Antibody Fv variants against an addiction module antitoxin

A tryptophan, the only one in the sequence, marks the binding site on this addiction module antitoxin from Pseudomonadota. It sits in a long loop, and a neighbouring helix and strands complete the surface facing the antibody. All structures and binding changes described here are predictions, not measurements.

Target sequence: MTRVSKEFIHEGRYCAEVQVELIEDDTAWSPYLSPAEVRKLECAREALRRGDLTEAAKYGRVFELMPVAAE

Starting Fv: VH: QVQLVQSGAEVKKPGSSVKVSCKASGYLFIASAISWVRQAPGQGLEYLGIIVLLDDKTNYNEKFKGRVTITADKSTSTAYMELSSLRSEDTAVYYCAREDIVDRPSYGIFDVWGQGTMVTVSS VL: DVVMTQSPLSLPVTLGQPASISCRSSQSLVDSKGYTYLYWFQQRPGQSPRRLIYEASNRASGVPDRFSGSGSGTDFTLKISRVEAEDVGVYYCMQGRQPPATFGQGTKLEIK

Predicted structure:
């Protein structure tokens, strides 16, 4: 059985919301990921790390994190 | 370079608690799980529990009867293990170990280990 | 809990000679898809454990060819074809099929 989960990749002042399919079956203690889903998360993280927001946006919504308490 | 680095040695009194940290680097932390294993001096290995970083689900060895709490801080790629109500028999080296949760559940179990944290419980 | 039994517990070996360590589980370690949850770890003196073998027979990355794992169901073997000085340490089998994960008692390999 699979379920969709939204995972957040945080790098510096940016965050990407990436959707992945988690595999949950009765033979596993915990959910796990296909290699393709892991590559999605890694590609998003690498793009955010180098500041390539256009590339990061291919994997999900990209947010700029702003301090809420800033004056 | 995939690495797990643990906090330093601790000396504790019976009845107190200890919290050991395990900082991950060189890989995608959220696509993994962190397990904790201990080794009393001159003894074998004993499993404590696991946290899966994708959903923060934990599973604990019932032997510890709720004395173990495993948590994580994804923003710092750090897992924590807290053991409460310490006894002298809890004196051991505590290891964190990674489970890579890619492909199949049997693949990534304990593929990377931390350096260990000595916890000594004495009066 | 699944009981893991290793033999021998102490294994003195002459350099360059083969070594063999047995591990038996109280329950089958094979799941419905045919994957085997049997693992071998090496712990050199003063070091953390290191994964040698996963799924009974697969060598972990960086593990020399002289290490091999075999077995099925409940009976498993770790072999070292030609023991080297760096192989000194304690070897543990572990099952990962039924929570909690459980380890064998360890086999201390020494050079005689």
């Amino acid at each position: 059985m699979t379920r969709v989960s939204k995972e957040f990749i945080h790098e510096g002042r940016y965050c990407a919301e990436v959707q992945v399919e988690l595999i949950e079956d009765d033979t596993a203690w915990s959910p796990y990921l296909s290699p393709a889903e892991v590559r999605k998360l890694e590609c998003a993280r690498e793009a955010l790390r180098r500041g390539d927001l256009t590339e990061a946006a291919k994997y999900g919504r990209v947010f700029e994190l702003m301090p809420v308490a800033a004056e | 370079q995939v690495q797990l680095v643990q906090s330093g040695a601790e000396v504790k009194k019976p009845g107190s608690s200890v919290k050991v940290s395990c900082k991950a680097s060189g890989y995608l932390f959220i696509a993994s799980a962190i397990s904790w294993v201990r080794q009393a001096p001159g003894q074998g290995l004993e499993y404590l529990g696991i946290i899966v970083l994708l959903d923060d689900k934990t599973n604990y060895n019932e032997k510890f009867k709720g004395r173990v709490t495993i948590t994580a801080d994804k923003s710092t790629s750090t897992a924590y293990m807290e053991l409460s109500s310490l006894r002298s028999e809890d004196t051991a080296v505590y290891y964190c170990a990674r489970e890579d949760i890619v492909d199949r559940p049997s693949y990534g179990i304990f593929d990377v280990w931390g350096q260990g944290t000595m916890v000594t419980v004495s009066s | 809990d699944v009981v893991m039994t290793q033999s021998p517990l102490s294994l003195p070996v002459t350099l360059g000679q083969p070594a063999s360590i047995s591990c038996r589980s109280s329950q089958s370690l094979v799941d419905s898809k045919g994957y085997t949850y049997l693992y071998w770890f090496q712990q050199r003196p003063g070091q953390s454990p290191r994964r040698l073998i996963y799924e009974a027979s697969n060598r972990a990355s960086g593990v020399p060819d002289r290490f091999s794992g075999s077995g099925s169901g409940t009976d498993f073997t770790l072999k070292i074809s030609r023991v080297e000085a760096e192989d000194v340490g304690v070897y543990y089998c572990m099952q990962g099929r039924q929570p909690p994960a459980t380890f064998g008692q360890g086999t201390k390999l020494e050079i005689k």

Numbering runs sequentially along each chain, without an antibody scheme. At the start, CDR-L3 meets target Trp29, CDR-H2 covers target Ser30 and Pro31, and CDR-H3 pairs its backbone with that of target Leu33. CDR-H1 spans a strand and the helix. Each trial is compared with the reference, the best design so far.

Trial 1 makes heavy-chain p.Asp103Ser in CDR-H3, and the predicted effect is negative. Serine keeps the backbone hydrogen bond with target Leu33, and the backbone of light-chain Gly96 gains one to target Trp29. These contacts do not explain the loss.

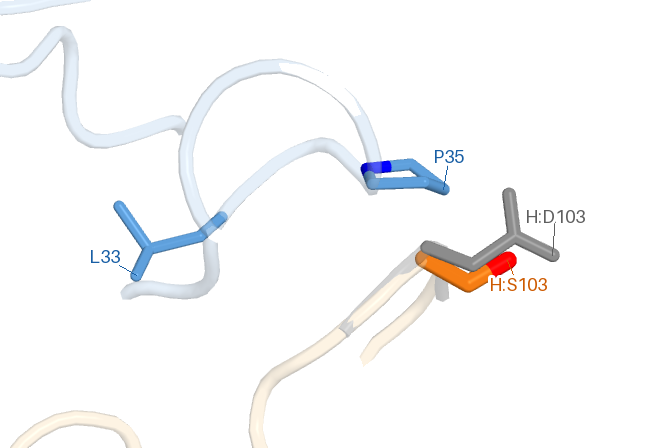
Heavy-chain p.Asp103Ser, with the old side chain gray, the new one orange, and target Leu33 and Pro35 blue. The close-ups each come from a single predicted structure, whose polar contacts are dashed; the text follows the consensus of the predictions, so the two can differ.

In trial 2, heavy-chain p.Leu28Met in CDR-H1 leaves predicted binding about the same. Like leucine, methionine rests on target Leu41 and Glu42, and its longer chain also reaches target Arg45. Light-chain Lys33 adds a hydrogen bond to target Tyr32, but the additions bring no clear benefit and the reference stands.

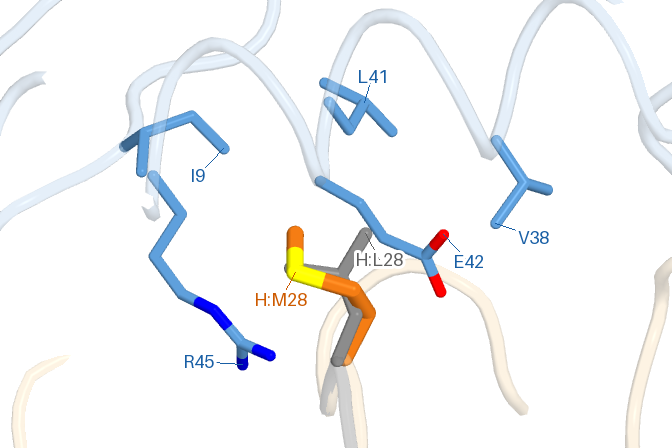
Heavy-chain p.Leu28Met beside target Leu41, Glu42 and Arg45.

Trial 3, heavy-chain p.Val52Ser in CDR-H2, is predicted to boost binding. Valine presses against target Ser30 and Pro31, whereas serine only grazes them, and light-chain Ala101 now meets target Trp29. A smaller, polar side chain may let the target loop settle more comfortably. This variant becomes the reference.

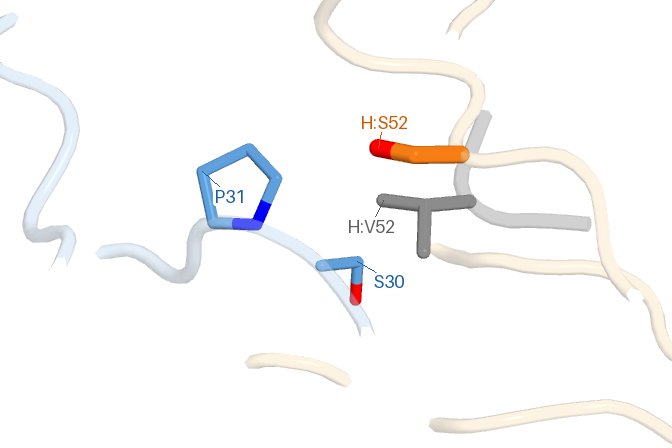
Heavy-chain p.Val52Ser with target Ser30 and Pro31.

Trial 4 introduces heavy-chain p.Ile30Phe in CDR-H1, with a neutral predicted effect. Isoleucine touches target Leu41, and the ring extends this contact to target Glu7 and Ile9 on the strand. Meanwhile, target Trp29 trades light-chain Ala101 for heavy-chain Asn59. The broader coverage offers no evident advantage, and isoleucine stays.

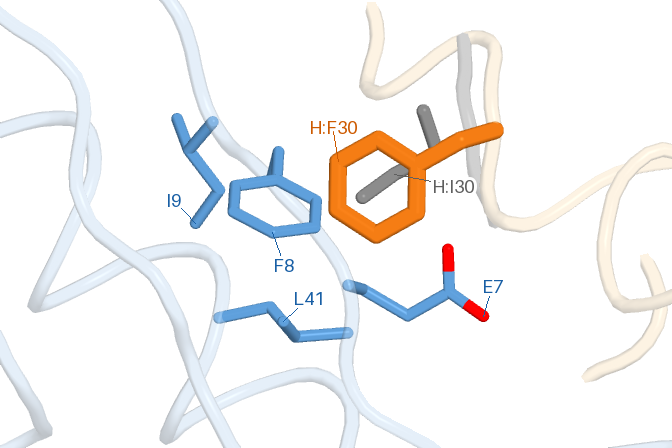
Heavy-chain p.Ile30Phe near target Glu7, Ile9 and Leu41.

With heavy-chain p.Arg104Tyr in CDR-H3, the trial 5 variant is predicted to bind worse. Arginine only brushes target Tyr32, while tyrosine lies against it, so closer contact does not account for the result. Losing a positive charge near an acidic target loop is one possible cause.

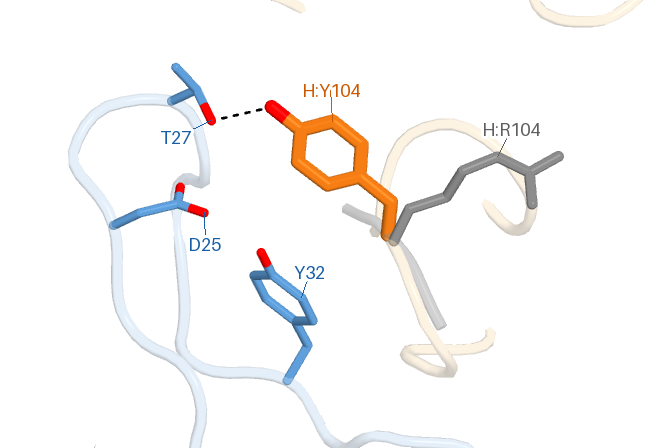
Heavy-chain p.Arg104Tyr with target Asp25, Thr27 and Tyr32.

Trial 6, heavy-chain p.Ser52Asp, is predicted to diminish binding. Aspartate sits more closely against target Ser30 and Pro31 than serine does. Elsewhere, heavy-chain Leu28 loses target Glu42, and heavy-chain Tyr47 loses target Trp29. Both valine and aspartate fare worse than serine, which suggests limited room, and partly burying a charge may add to the cost.

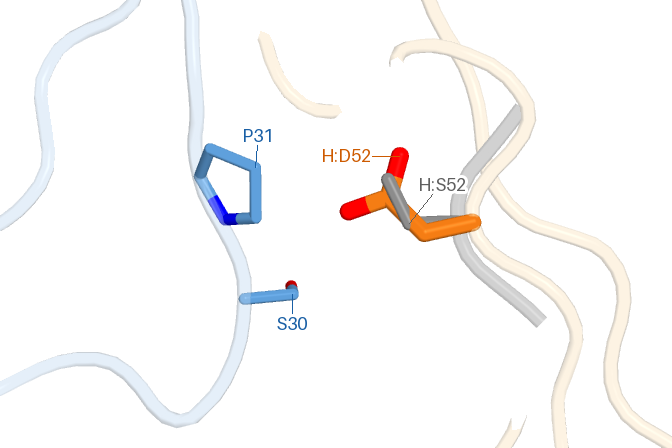
Heavy-chain p.Ser52Asp beside target Ser30 and Pro31.

Trial 7 places light-chain p.Ser32Arg in CDR-L1, and predicted binding is essentially unchanged. A glancing contact with target Asp26 becomes a salt bridge. Surface ion pairs often yield little because water competes for both charges, which may apply here. The mutation is not kept.

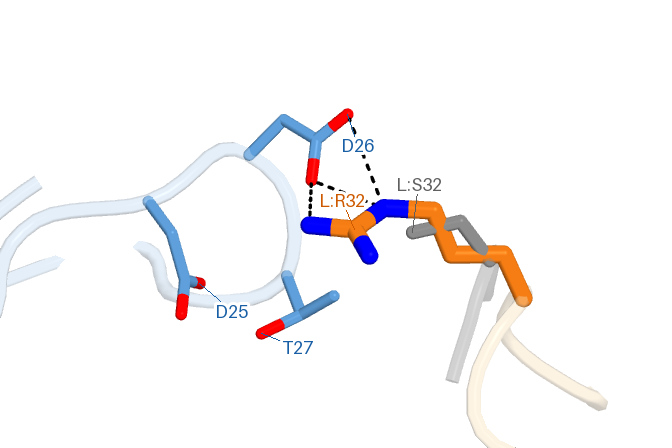
Light-chain p.Ser32Arg with target Asp25, Asp26 and Thr27.

Trial 8 combines heavy-chain p.Ile30Phe and p.Pro105Asp, and the predicted effect is strongly negative. In the reference, Ile30 contacts target Leu41, and Pro105 in CDR-H3 rests on target Tyr32. The variant cannot be placed reliably on the target, so its contacts are unknown. Since p.Ile30Phe alone is neutral, the loss points to p.Pro105Asp or to the combination. Aspartate may loosen the antibody loop while putting a charge against the target's aromatic ring.

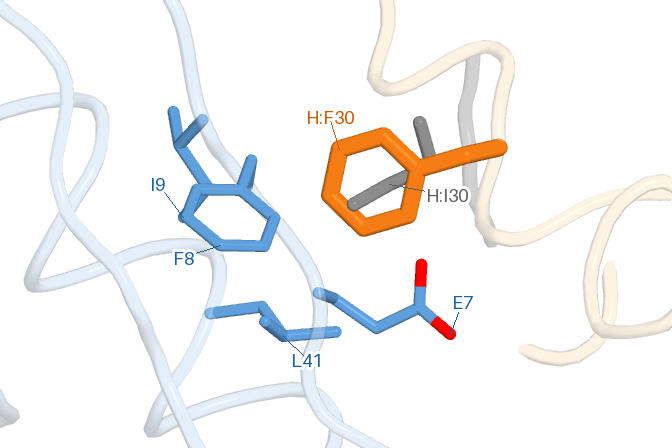
Heavy-chain p.Ile30Phe with target Glu7, Phe8, Ile9 and Leu41.

In trial 9, heavy-chain p.Asp103Tyr gives a design predicted to bind worse. Tyrosine leans on target Pro35, but the backbone hydrogen bond with target Leu33 disappears. Serine keeps that bond and also loses ground, so aspartate may contribute something further, perhaps through its charge or its influence on the shape of CDR-H3.

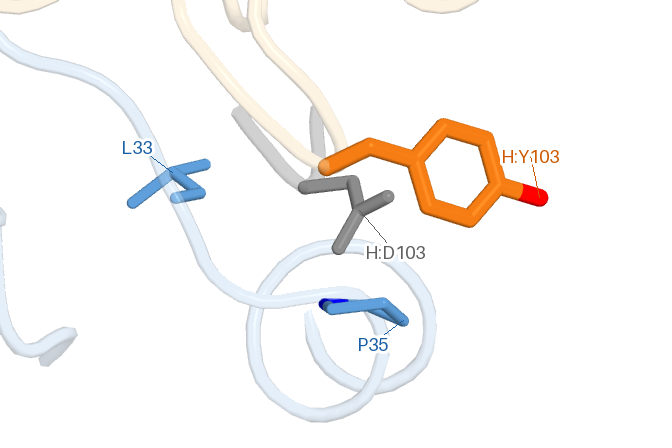
Heavy-chain p.Asp103Tyr near target Leu33 and Pro35.

Trial 10 pairs heavy-chain p.Asp100Tyr in CDR-H3 with light-chain p.Ala101Tyr in CDR-L3, and the predicted effect is positive. Heavy-chain Asp100 has no stable target contact, and its replacement only skims target Val38. The light-chain tyrosine touches target Trp29 more lightly than alanine does.

The clearer changes lie nearby. Heavy-chain Ser52 and Lys57 close against target Trp29, with Lys57 also hydrogen bonding to its backbone, while heavy-chain Tyr47 loses contact with it. Heavy-chain Asp55 gives up a salt bridge to target Arg3 but escapes the like charge of target Glu24. Rearrangement around the tryptophan may explain the gain, though neither mutation can be credited alone. Both enter the reference.

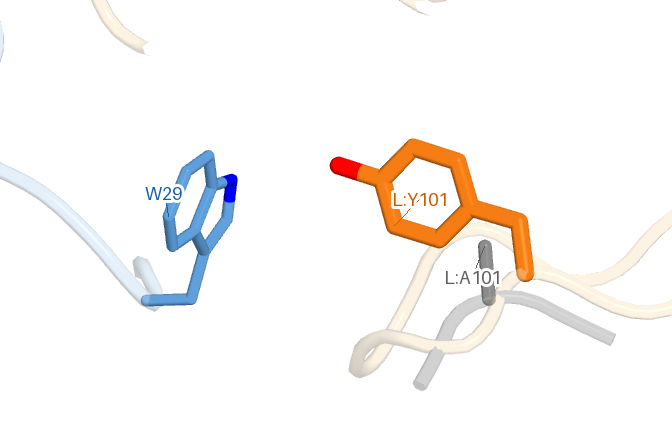
Light-chain p.Ala101Tyr beside target Trp29.

Heavy-chain p.Ile101Leu, the CDR-H3 mutation of trial 11, is predicted to boost binding. Leucine retains the contact with target Tyr32 and the backbone pairing with target Leu33, and also reaches target Ser30. Hydrogen bonds appear from heavy-chain Ser52 to target Ser30 and from the heavy-chain Tyr27 backbone to target Arg45, while heavy-chain Asn59 leaves target Trp29. Leucine and isoleucine are the same size, so the different branching probably fits this loop better. The mutation is carried forward.

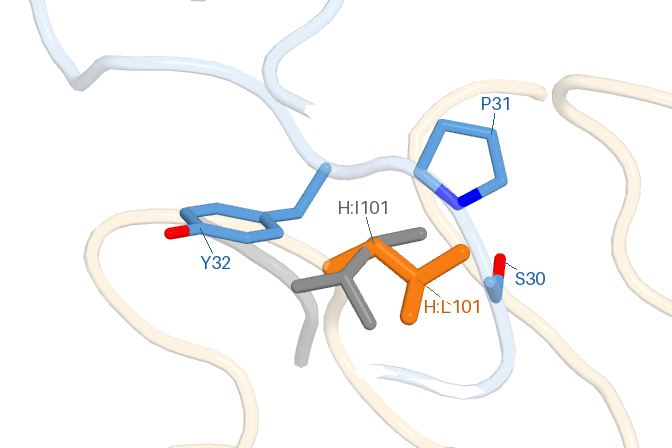
Heavy-chain p.Ile101Leu with target Ser30, Pro31 and Tyr32.

Trial 12 makes heavy-chain p.Tyr27Asp in CDR-H1, and predicted binding holds about level. The backbone bond to target Arg45 is lost, and aspartate lies near the like charge of target Glu42. A new contact between heavy-chain Ala33 and target Trp29 may offset these changes, or they may simply matter little. Tyrosine is retained.

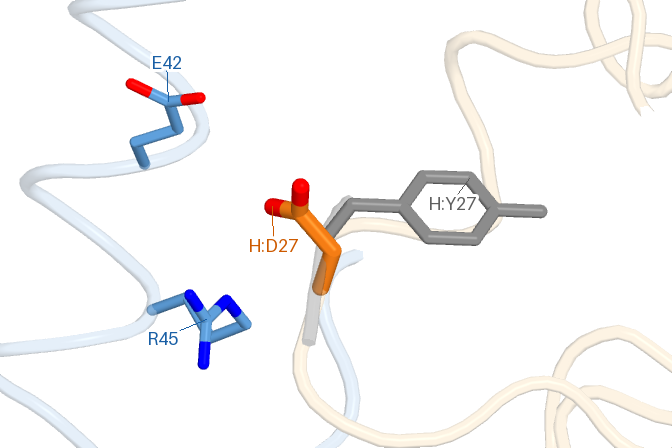
Heavy-chain p.Tyr27Asp near target Glu42 and Arg45.

For trial 13, heavy-chain p.Tyr100Gly, the predicted effect is neutral. The faint contact with target Val38 vanishes. Heavy-chain Leu28, Ile30 and Asn59 pick up target Glu42, Leu41 and Trp29 respectively, while heavy-chain Tyr27 loses its bond to target Arg45 and heavy-chain Leu54 leaves target Pro31. The ring thus seems dispensable, hinting that trial 10 owes its gain to the light-chain tyrosine, the removal of aspartate, or both. The reference is unchanged.

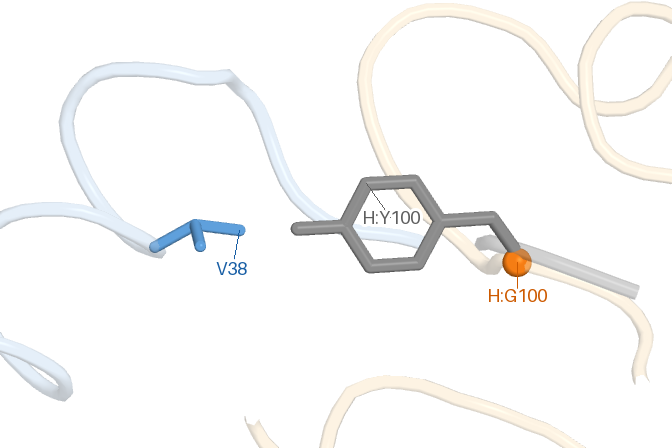
Heavy-chain p.Tyr100Gly with target Val38.

Trial 14 joins heavy-chain p.Ile30Asn with light-chain p.Lys33Trp, and the variant is predicted to bind about as well as the reference. Asparagine exchanges contacts with target Glu7 and Ile9 for a hydrogen bond to the backbone of target Phe8. In CDR-L1, the salt bridge to target Asp25 gives way to slight contact with target Asp25 and Thr27. Heavy-chain Tyr27 also loses its bond to target Arg45. The mutations may each be neutral or may cancel, and neither is kept.

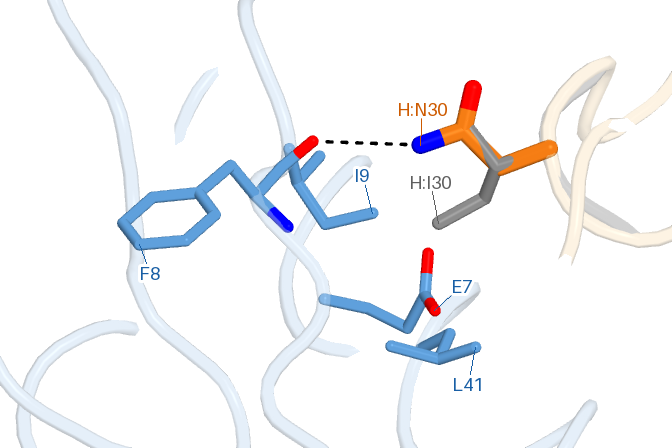
Heavy-chain p.Ile30Asn beside target Glu7, Phe8 and Ile9.

In trial 15, heavy-chain p.Leu28Tyr makes no clear difference to predicted binding. Leucine here contacts only target Leu41, whereas tyrosine also covers target Ile9 and Arg45 and hydrogen bonds to target Glu7. As with methionine, longer reach appears insufficient, and the reference stands.

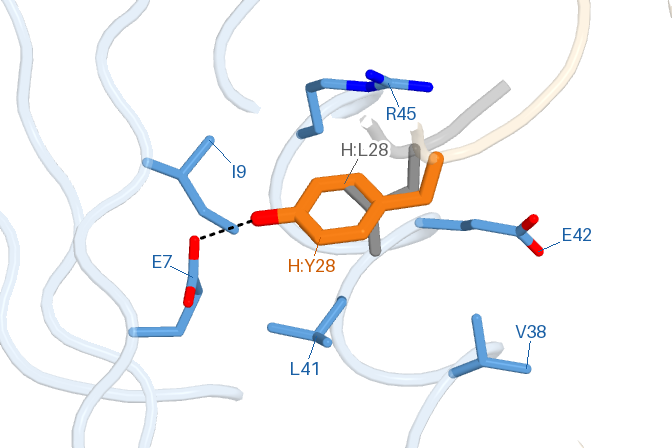
Heavy-chain p.Leu28Tyr with target Glu7, Ile9, Leu41 and Arg45.

Trial 16 combines heavy-chain p.Ile30Asn and p.Val102His, which together are predicted to diminish binding. Asparagine again swaps target Glu7 and Ile9 for the backbone of target Phe8, and heavy-chain Tyr27 again loses its bond to target Arg45. In CDR-H3, valine spans target Pro35 and Val38, but histidine keeps only the latter. The asparagine is tolerated in trial 14, so a polar ring on this nonpolar patch is the likelier cause, although histidine is not tested alone.

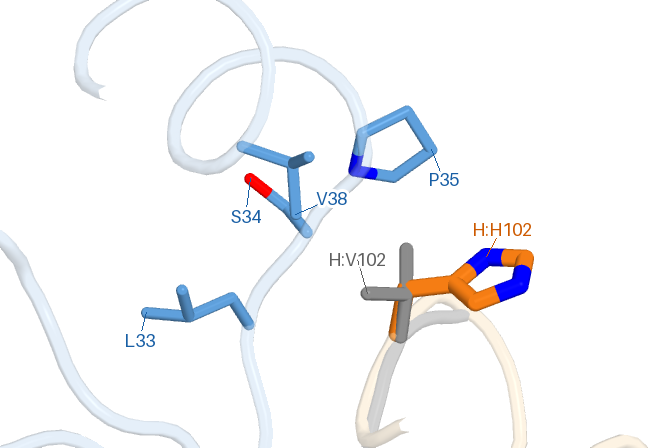
Heavy-chain p.Val102His near target Pro35 and Val38.

Trial 17 makes heavy-chain p.Leu28Val, and the design is predicted to bind better. Valine keeps target Leu41, adds target Glu42 and Arg45, and hydrogen bonds through its backbone to that glutamate. The backbone bond to target Arg45 shifts from heavy-chain Tyr27 to Gly26. Methionine touches the same residues without benefit, so the shorter side chain may help by letting the CDR-H1 backbone approach the helix. The mutation is kept.

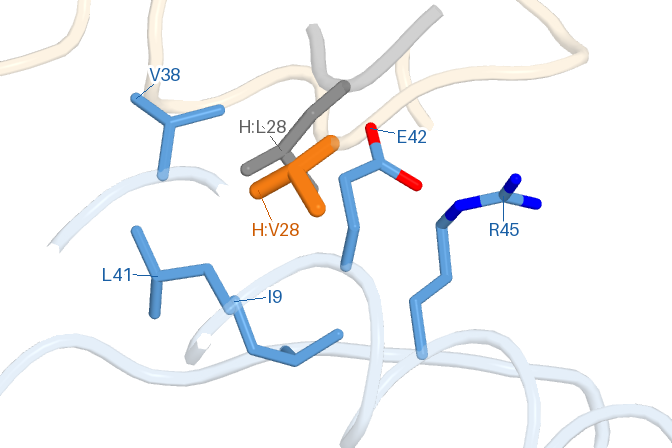
Heavy-chain p.Leu28Val beside target Leu41, Glu42 and Arg45.

The best design of the series carries heavy-chain p.Leu28Val, p.Val52Ser, p.Asp100Tyr and p.Ile101Leu, together with light-chain p.Ala101Tyr. It is predicted to bind far better than the start, and its interface is modelled with confidence.

Final Fv: VH: QVQLVQSGAEVKKPGSSVKVSCKASGYVFIASAISWVRQAPGQGLEYLGIISLLDDKTNYNEKFKGRVTITADKSTSTAYMELSSLRSEDTAVYYCAREYLVDRPSYGIFDVWGQGTMVTVSS VL: DVVMTQSPLSLPVTLGQPASISCRSSQSLVDSKGYTYLYWFQQRPGQSPRRLIYEASNRASGVPDRFSGSGSGTDFTLKISRVEAEDVGVYYCMQGRQPPYTFGQGTKLEIK

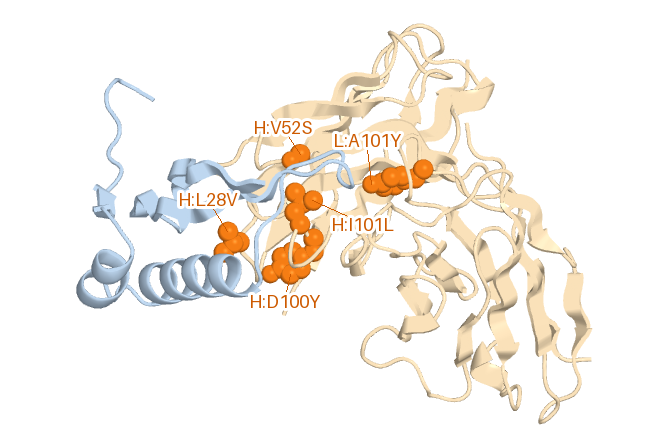
The whole final complex, with the target pale blue, the binder pale orange and side chains that differ from the start as orange spheres.

The predictions favor a binder that surrounds target Trp29 with both nonpolar and polar partners. In the final model, heavy-chain Ile50 and Ser52 and light-chain Pro99 lie against it, while heavy-chain Glu99 and light-chain Tyr101 supply hydrogen bonds. Heavy-chain position 52 does best with small, uncharged serine, which can also bond to target Ser30.

Along heavy-chain CDR-H3, the favored pattern is backbone pairing with target Leu33 through Leu101 and Asp103, nonpolar Leu101 and Pro105 against target Tyr32, and compact Val102 over target Pro35 and Val38. Farther along the helix, a short, branched side chain at heavy-chain position 28 is preferred, accompanied by backbone bonds to target Glu42 and Arg45.

In the heavy chain, the predictions argue against valine or aspartate at 52, serine or tyrosine at 103, and tyrosine at 104. On the less direct evidence of paired mutations, they also disfavor histidine at 102 and especially aspartate at 105. Extra bulk in CDR-H1 and an added salt bridge from CDR-L1 bring no predicted gain, so a close fit to the target's loop and helix appears to matter more than additional contacts.